# Binding the R65 face of UDP-N-acetylglucosamine kinase

## The site and the starting design

Our eyes go first to an arginine on the target. It sits on a helix beside methionine, threonine and alanine, so it offers positive charge and apolar surface in the same small patch. The target is UDP-N-acetylglucosamine kinase from Actinomycetes, and the binder is a 65-residue miniprotein.

Target sequence: MIDPVEVERYRLSEAENQRIFRERIVPDLLEGRTPQETPTVVFLVGQPGAGKSKVTEMVATALNRHGGFADIDSDLYKPYHPTYDALMAQDDTLMAAYTRADGRAWMAQAEEYVRSYGLHAIIQETSQNAQAVEDKMRAYRQSGARIEGLFMGVPKALSDQGIVNRYFEQLADRG

Starting binder sequence: MKYRLGENFYLEVDEDGKVFFKSEESPDESLPLSVTEEDFKEIDGVKVVKSDDGILFVIPENYLI

Modelled complex:
Amino acid sequence: MIDPVEVERYRLSEAENQRIFRERIVPDLLEGRTPQETPTVVFLVGQPGAGKSKVTEMVATALNRHGGFADIDSDLYKPYHPTYDALMAQDDTLMAAYTRADGRAWMAQAEEYVRSYGLHAIIQETSQNAQAVEDKMRAYRQSGARIEGLFMGVPKALSDQGIVNRYFEQLADRG
Amino acid sequence: MKYRLGENFYLEVDEDGKVFFKSEESPDESLPLSVTEEDFKEIDGVKVVKSDDGILFVIPENYLI
């Protein structure tokens, strides 16, 4: 059972969260990619196997040959939480719960970085809210990106709720 | 035959029914898939096929190019 008071105890201040993003996450995970005039942003929707699929390996290879890409996955950012190692040693279920808010904040900051610099990106999208995913895709398109959807283990609810159809509606509007 | 997946990626089916995953931005790169066009299924007006390593390719009925 997750206690909201305990979750709040581990939450970083906004200033500390932003400092870690600027001073650790950006240099480690986001710098060094080449800005693109028309970036490609690939959404891996559902439960993708990180780096094991030949399809995703081809995507990564192609983007790396053309300036690199930002890997946008909140699980890459959670280890930057100051108490991550201690929480993992106790209970990885608690680690996930107690670092979730800061991980989501870092995810949002990383996505804004990607849009601001025009980077290629591969985004691990685990949201089951079709409108939220559509809004995010629209934000990238409005910043000048080409959107690609690859689906892996997509829950029937995501397909039934029209996330795929909304993706292709966006493509039809463009072309 | 080409089946658009997005603004950059598509599936191409050759004369033998073999399916290839391809990118407009890297036309020299082509990934043969272990599936054929006969493996496509239709669910609620949407064609789908899953690669043997787990990517679900989705092609809405009215978006073929």

That arginine is the target's R65. Its helix also carries V55, M58, V59, T61 and A62. Next to it lies a strand running from R146 to M152, and beyond that a helix with Y167, F168 and L171. The binder's E29 formed a salt bridge with R65, its F21 covered V55, M58 and V59, and its last strand, residues 55 to 60, lay near F151. Everything here, structures and outcomes alike, was computed by a model; none of it has been tested at the bench.

## The last strand and the loop before it

The first mutant carried two substitutions in the binder, R4Y and F57W. Put simply, the pair was predicted to make this binder stick to the target less tightly, and it was dropped. F57, on the last strand, had packed against the target's V55, while R4 had no lasting contact. The model could not settle on a pose for the mutant, so its new contacts can't be read. Perhaps tryptophan was simply too large for the space phenylalanine had filled.

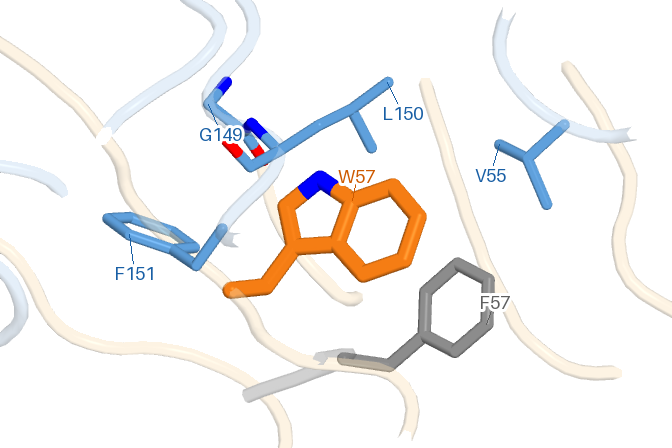
Close-up of F57W laid onto the earlier design's pose, near target residues V55, G149, L150 and F151, with the old side chain gray, the new one orange and the target blue. The close-ups each come from a single predicted structure, whose polar contacts are dashed; only those that persist from model to model count as bonds in the text.

The next mutant paired I55Y with Y63H. For these two, the model expected binding to fall, and the working design stayed as it was. I55 had rested on the target's V55 and M152; Y63, in the tail, had touched nothing consistently. Again the predicted pose was too uncertain to interpret. Tyrosine is much bulkier than isoleucine, and that may have crowded a spot suited to a compact side chain.

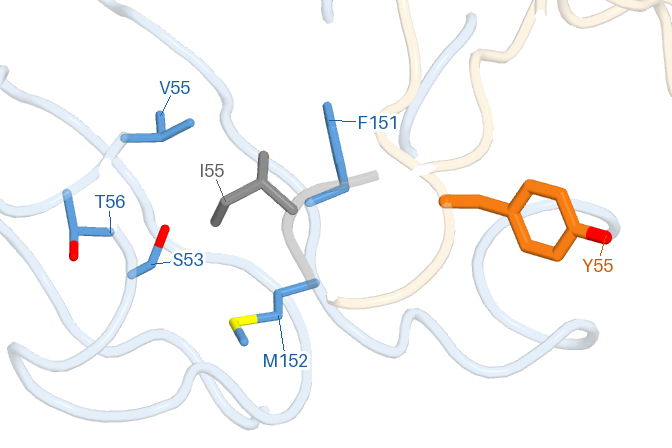
Close-up of I55Y laid onto the earlier design's pose, near target residues S53, V55, T56, F151 and M152.

Then came D53Q with G54W, in the loop leading into that strand. The model suggested that the double substitution left affinity for the target lower than before, so neither change was kept. D53 had packed against the target's S53, and its side chain had hydrogen-bonded to the backbone of K54. G54 had only grazed F151, M152 and G153. No reliable pose emerged for the mutant. One plausible problem was the large tryptophan, placed where there had been no side chain at all.

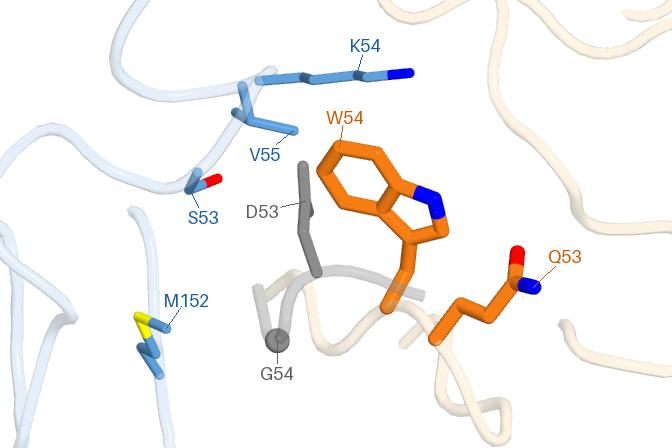
Close-up of D53Q and G54W laid onto the earlier design's pose, near target residues S53, K54, V55 and M152.

## From the helix to the neighboring strand

The fourth mutant combined F21A and E25D. It was predicted to be less potent than the working design at binding the target, and was set aside. F21 had covered V55, M58 and V59 on the target helix, while E25 had made only slight contact with H66. The mutant's pose was unresolved, but alanine would offer those three apolar residues far less surface, which may explain the drop.

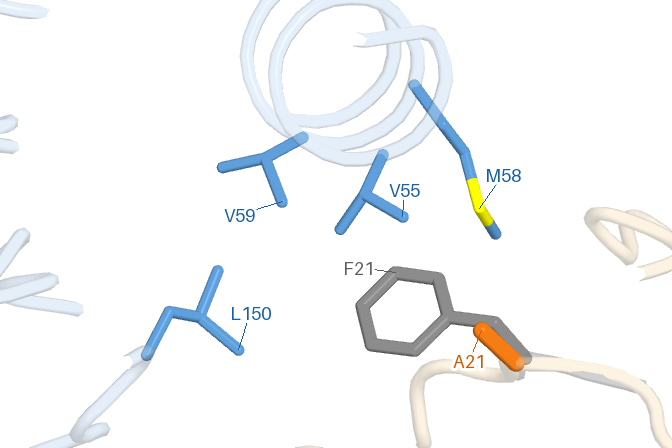
Close-up of F21A laid onto the earlier design's pose, near target residues V55, M58, V59 and L150.

Next, E7A and L56Y. Put simply, this combination was expected to make the binder stick less tightly, and it was not carried forward. The side chain of E7 had packed on the target's R146, while its backbone bonded to E148. L56 had packed on F151 and shared a backbone-to-backbone hydrogen bond with it. The model gave no dependable picture of the replacements. Swapping leucine for a larger, more polar tyrosine may have disturbed the fit at F151, though the pair can't be separated.

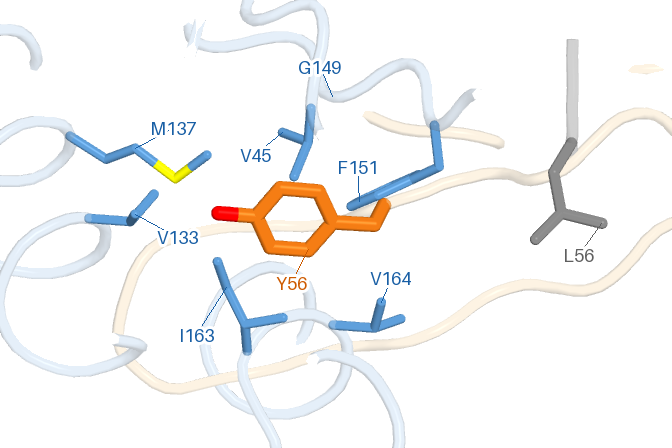
Close-up of L56Y laid onto the earlier design's pose, near target residues V45, V133, M137, G149, F151, I163 and V164.

The following mutant brought us back to R65, with E29A and F57L. For this pair, the model expected binding to fall, and both substitutions were discarded. E29 had held the salt bridge with R65, and F57 had packed on V55. What replaced them is unknown, because the pose was not trustworthy. Alanine brings neither a charge nor much apolar surface to the arginine's corner, which may have left it poorly covered.

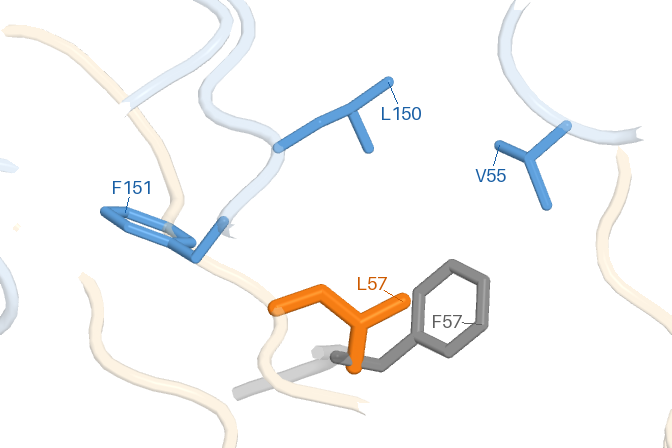
Close-up of F57L laid onto the earlier design's pose, near target residues V55, L150 and F151.

After that, L31W was tried with Y63S. The model suggested that the two together left affinity lower than before, so L31 and Y63 stayed. L31 sits in a loop and had packed on K54 and V55 of the target; Y63 still had no steady partner. The model was unsure how this mutant would sit. Tryptophan may have been too big for the leucine's place.

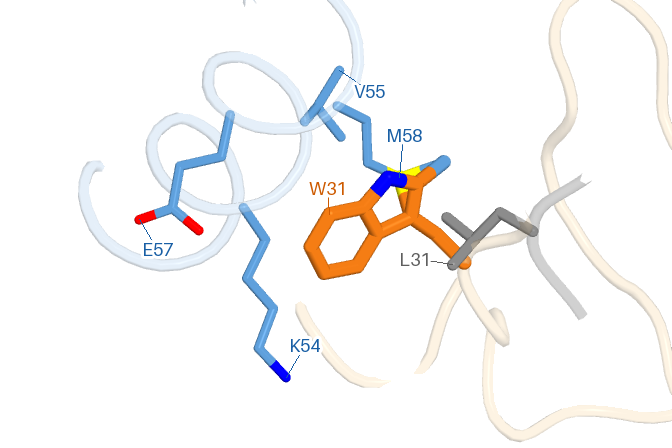
Close-up of L31W near target residues K54, V55, E57 and M58.

## The corner around R65

Now a single substitution, E29L. It was predicted to render the binder more potent than the running best, and it was carried forward. The salt bridge with R65 disappeared. In its place, leucine packed across M58, T61, A62 and R65 itself. With nothing else changed, the gain belonged to this substitution. The likely reason is that an apolar side chain suited this largely apolar stretch of helix better than a charged one.

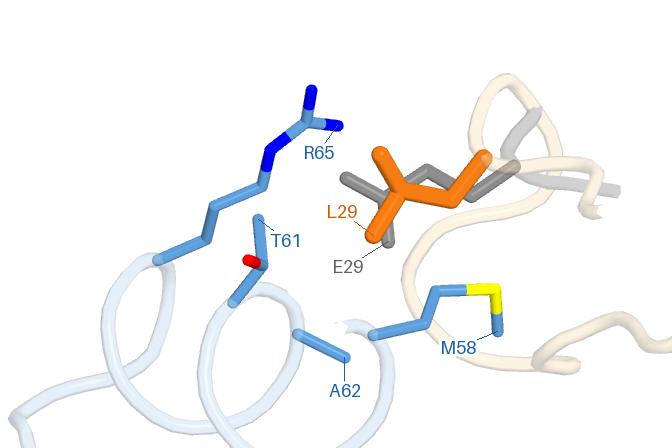
Close-up of E29L near target residues M58, T61, A62 and R65.

D53H was also made alone. Put simply, it was predicted to make this binder stick to the target about as well as before, and the aspartate was retained. Histidine lost the contact with S53 and the hydrogen bond to the backbone of K54, but it packed on K54 and V55. The new packing may roughly have paid for the lost polar contact.

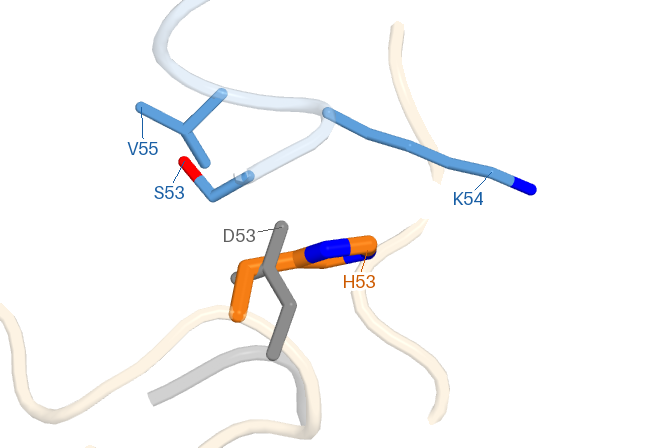
Close-up of D53H near target residues S53, K54 and V55.

The next mutant joined S26D to I55T. For the pair, the model expected binding to rise, and both became part of the working design. S26 had hydrogen-bonded to the target's H66. D26 kept a hydrogen bond there, packed on A62 and H66, and added a salt bridge with R65. T55 still packed on V55 and M152 but gave up S53. Elsewhere, L5 and E25 each lost a backbone hydrogen bond, to Y167 and H66, and Y63 lost its packing on L171. The new negative charge beside R65 is a reasonable explanation, but I55T may have contributed too.

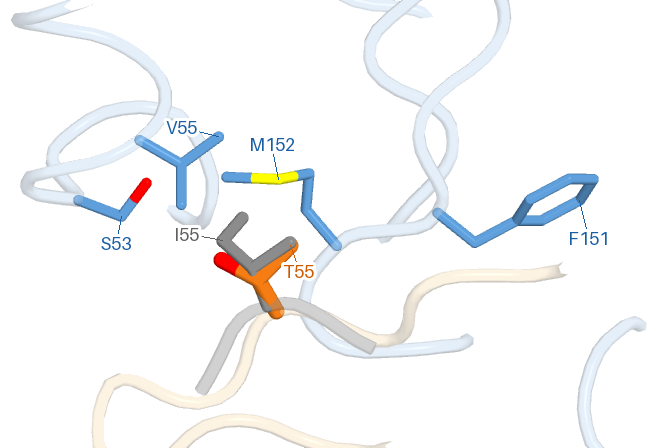
Close-up of I55T near target residues S53, V55, F151 and M152.

Then E7Q and L29D were introduced together. The model suggested that they left affinity far lower than before, and the working design was unchanged. Q7 kept the packing on R146 and the backbone hydrogen bond to E148. D29 made a salt bridge with R65 but lost the broad packing of leucine. Nearby, D26 no longer packed on A62, and D28 lost its own salt bridge with R65. A likely reading is that another acid could not make up for the missing apolar contact, though the substitutions were not tested apart.

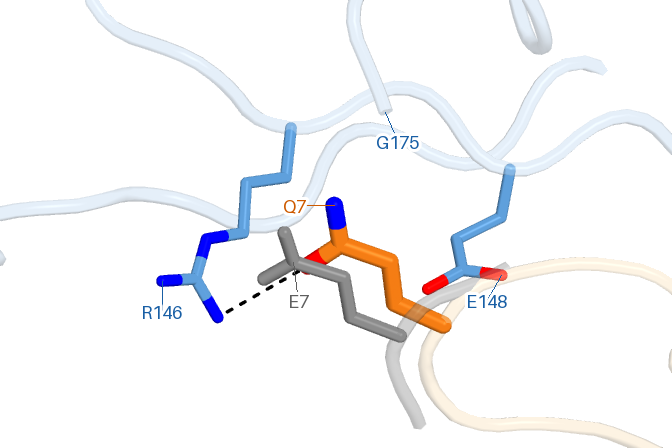
Close-up of E7Q near target residues R146, E148 and G175.

D28E and V58L followed. The pair was predicted to make the binder less potent than the running best, and it was rejected. On paper, the contacts looked richer. E28 kept the salt bridge with R65 and also packed on it; L58 held on to F151 and V164 and reached F168; Y63 packed on L171. These contacts don't explain the loss, and they remind us that more touching need not mean stronger predicted binding.

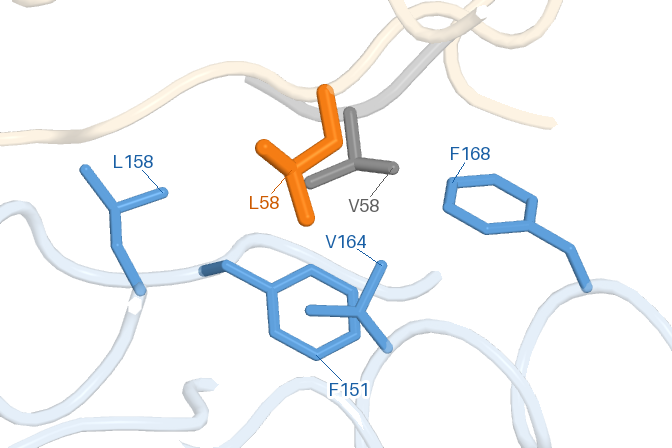
Close-up of V58L near target residues F151, L158, V164 and F168.

## The outer edge and the strand near R146

D44N came alone, at the edge of the interface. Put simply, it was predicted to leave the binder sticking to the target about as tightly as before, and D44 was kept. The aspartate had only brushed the target's Q161, and asparagine made no steady contact. L5 regained its backbone hydrogen bond to Y167, while D53 lost its packing on S53. With so little contact to lose at position 44, a small effect is unsurprising.

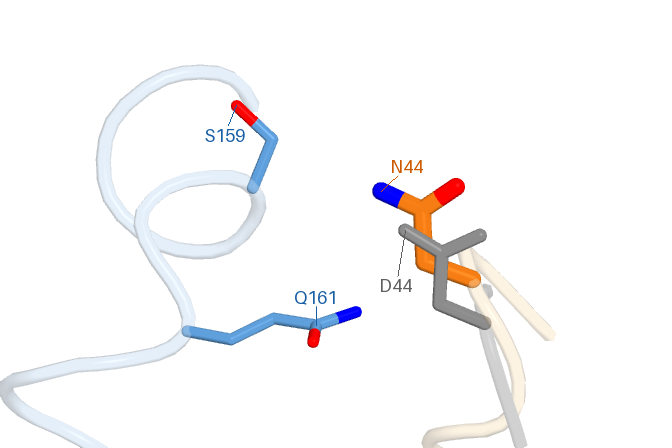
Close-up of D44N near target residues S159 and Q161, with the old binder laid onto the new pose.

Next came E7P with F57Y. For these substitutions, the model expected binding to rise, and both were carried forward. E7's backbone hydrogen bond to E148 was lost, but P7 packed on R146, E148 and L171. Y57 left V55 and packed on F151, V154 and V164. L5 again bonded through its backbone to Y167, V46 met F168, and D53 packed on K54. Against that, D26 lost A62, and T55 lost V55 and M152. The added apolar contact may have outweighed those losses, but we can't divide the credit.

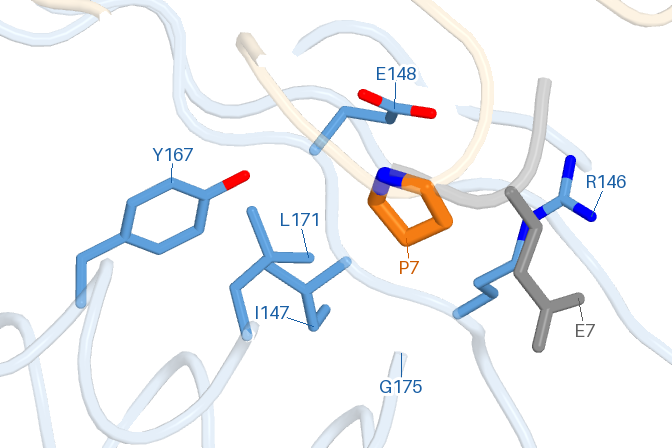
Close-up of E7P near target residues R146, I147, E148, Y167, L171 and G175.

The following mutant reversed one of those changes, P7E, and added L31M. The model suggested that the pair left affinity far lower than before, and neither was retained. P7 had packed on R146, E148 and L171, and L31 on K54 and V55. The mutant had no reliable pose. Returning a charged side chain near apolar L171 may have hurt, but L31M could be equally responsible.

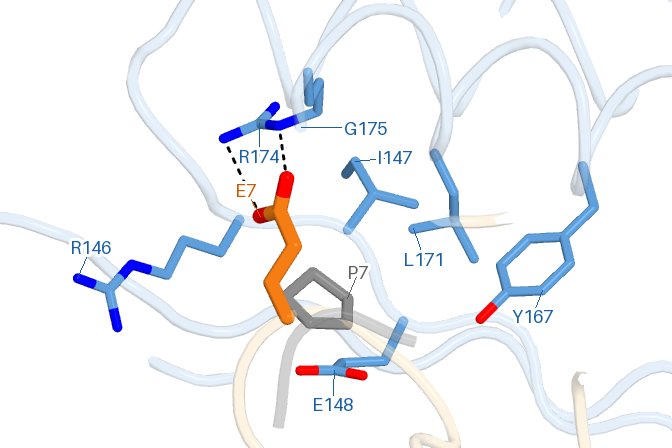
Close-up of P7E near target residues R146, I147, E148, Y167, L171, R174 and G175.

## Back to the loop at S53 and K54

D53F was a single substitution. It was predicted to render the binder far less potent at binding the target than the running best, and the aspartate remained. D53 had packed on S53, K54 and V55, with side-chain hydrogen bonds to the backbone of K54 and V55. Phenylalanine kept only V55. The whole pose shifted, and L64 lost L171 and A172. An apolar ring could not replace the aspartate's polar contacts, which probably mattered here.

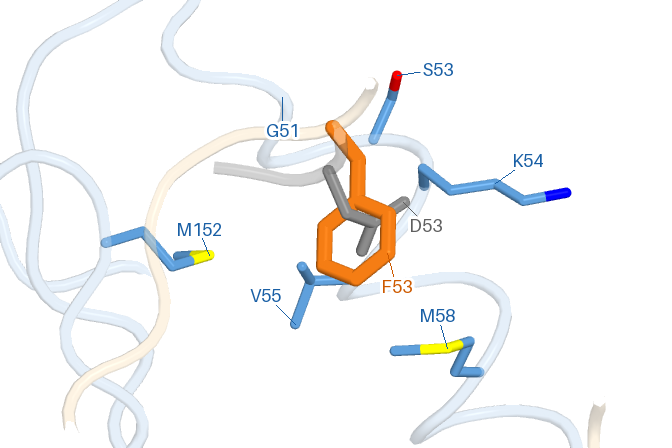
Close-up of D53F near target residues G51, S53, K54, V55, M58 and M152.

The same loop then received D53G and G54A. Put simply, the two were predicted to make this binder stick less tightly, and both were dropped. G53 merely skimmed M152 and G153, while A54 packed on V55 and M152. L31 and L33 gained M58, and D52 gained K54. However, P7 lost E148, F21 lost V55, and D28 lost its salt bridge with R65. Glycine has no side chain with which to replace the aspartate's hydrogen bonds, a likely part of the cost.

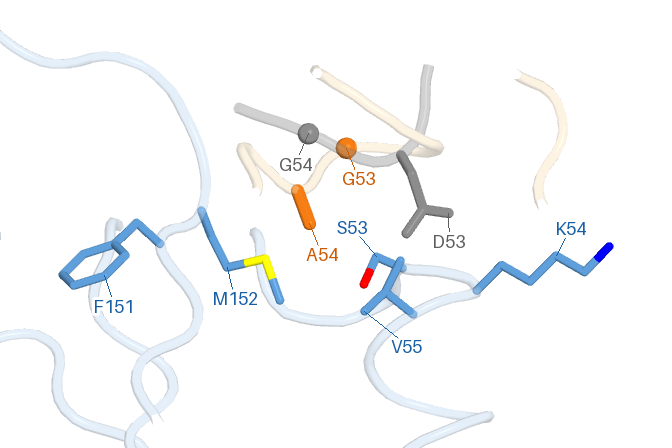
Close-up of D53G and G54A near target residues S53, K54, V55, F151 and M152.

N8H and L29M were then combined. For this mutant, the model expected binding to fall sharply, and neither substitution was kept. H8 retained its backbone hydrogen bond to E148 and gained packing and a hydrogen bond at T40. M29 touched the same four residues as leucine. Y57 gained V55, and V58 gained F151 and V164. Meanwhile L5 lost L150, F9 lost A62, and E25 lost a salt bridge with R146. These mixed changes don't clearly account for so large a drop.

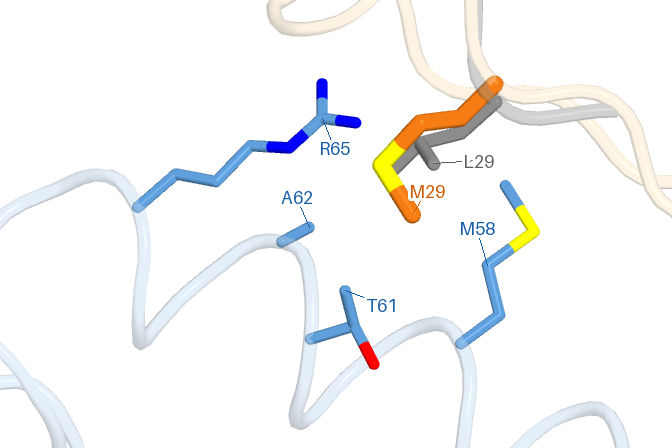
Close-up of L29M near target residues M58, T61, A62 and R65.

## The finished binder

The best design overall therefore carried E7P, S26D, E29L, I55T and F57Y, and it was predicted to bind far more strongly than the starting design.

Final binder sequence: MKYRLGPNFYLEVDEDGKVFFKSEEDPDLSLPLSVTEEDFKEIDGVKVVKSDDGTLYVIPENYLI

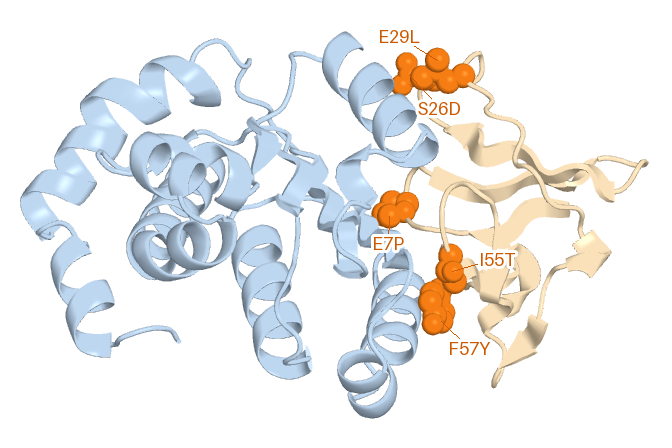
The whole final complex, with the target pale blue, the binder pale orange and the side chains that differ from the start shown as orange spheres.

## What this target wants from a binder

The predictions favored a mixed surface around R65. Leucine at binder position 29 covered M58, T61, A62 and the arginine, while acids at 26 and 28 supplied the opposite charge. E29L earned its place alone. Alanine, aspartate and methionine at 29 all appeared in weaker mutants, but always with a second substitution, so their individual costs are uncertain.

Along the neighboring helix, the predictions favored keeping F21 over V55, M58 and V59, and L31 over K54 and V55. At 53, they favored a small polar side chain that could bond to the target's backbone. Histidine was tolerated, phenylalanine was clearly poor, and glutamine and glycine fared badly in pairs.

On the last strand, compact threonine at 55 and tyrosine at 57 belonged to improved pairs, while bulky tyrosine at 55, and tryptophan or leucine at 57, belonged to weaker ones. Proline at 7 also came with a gain, shared with F57Y. The advice, then, is to match apolar surface with apolar side chains, place acids where they can reach R65, and avoid bulk in tight places. A longer list of contacts is no guarantee of a better binder.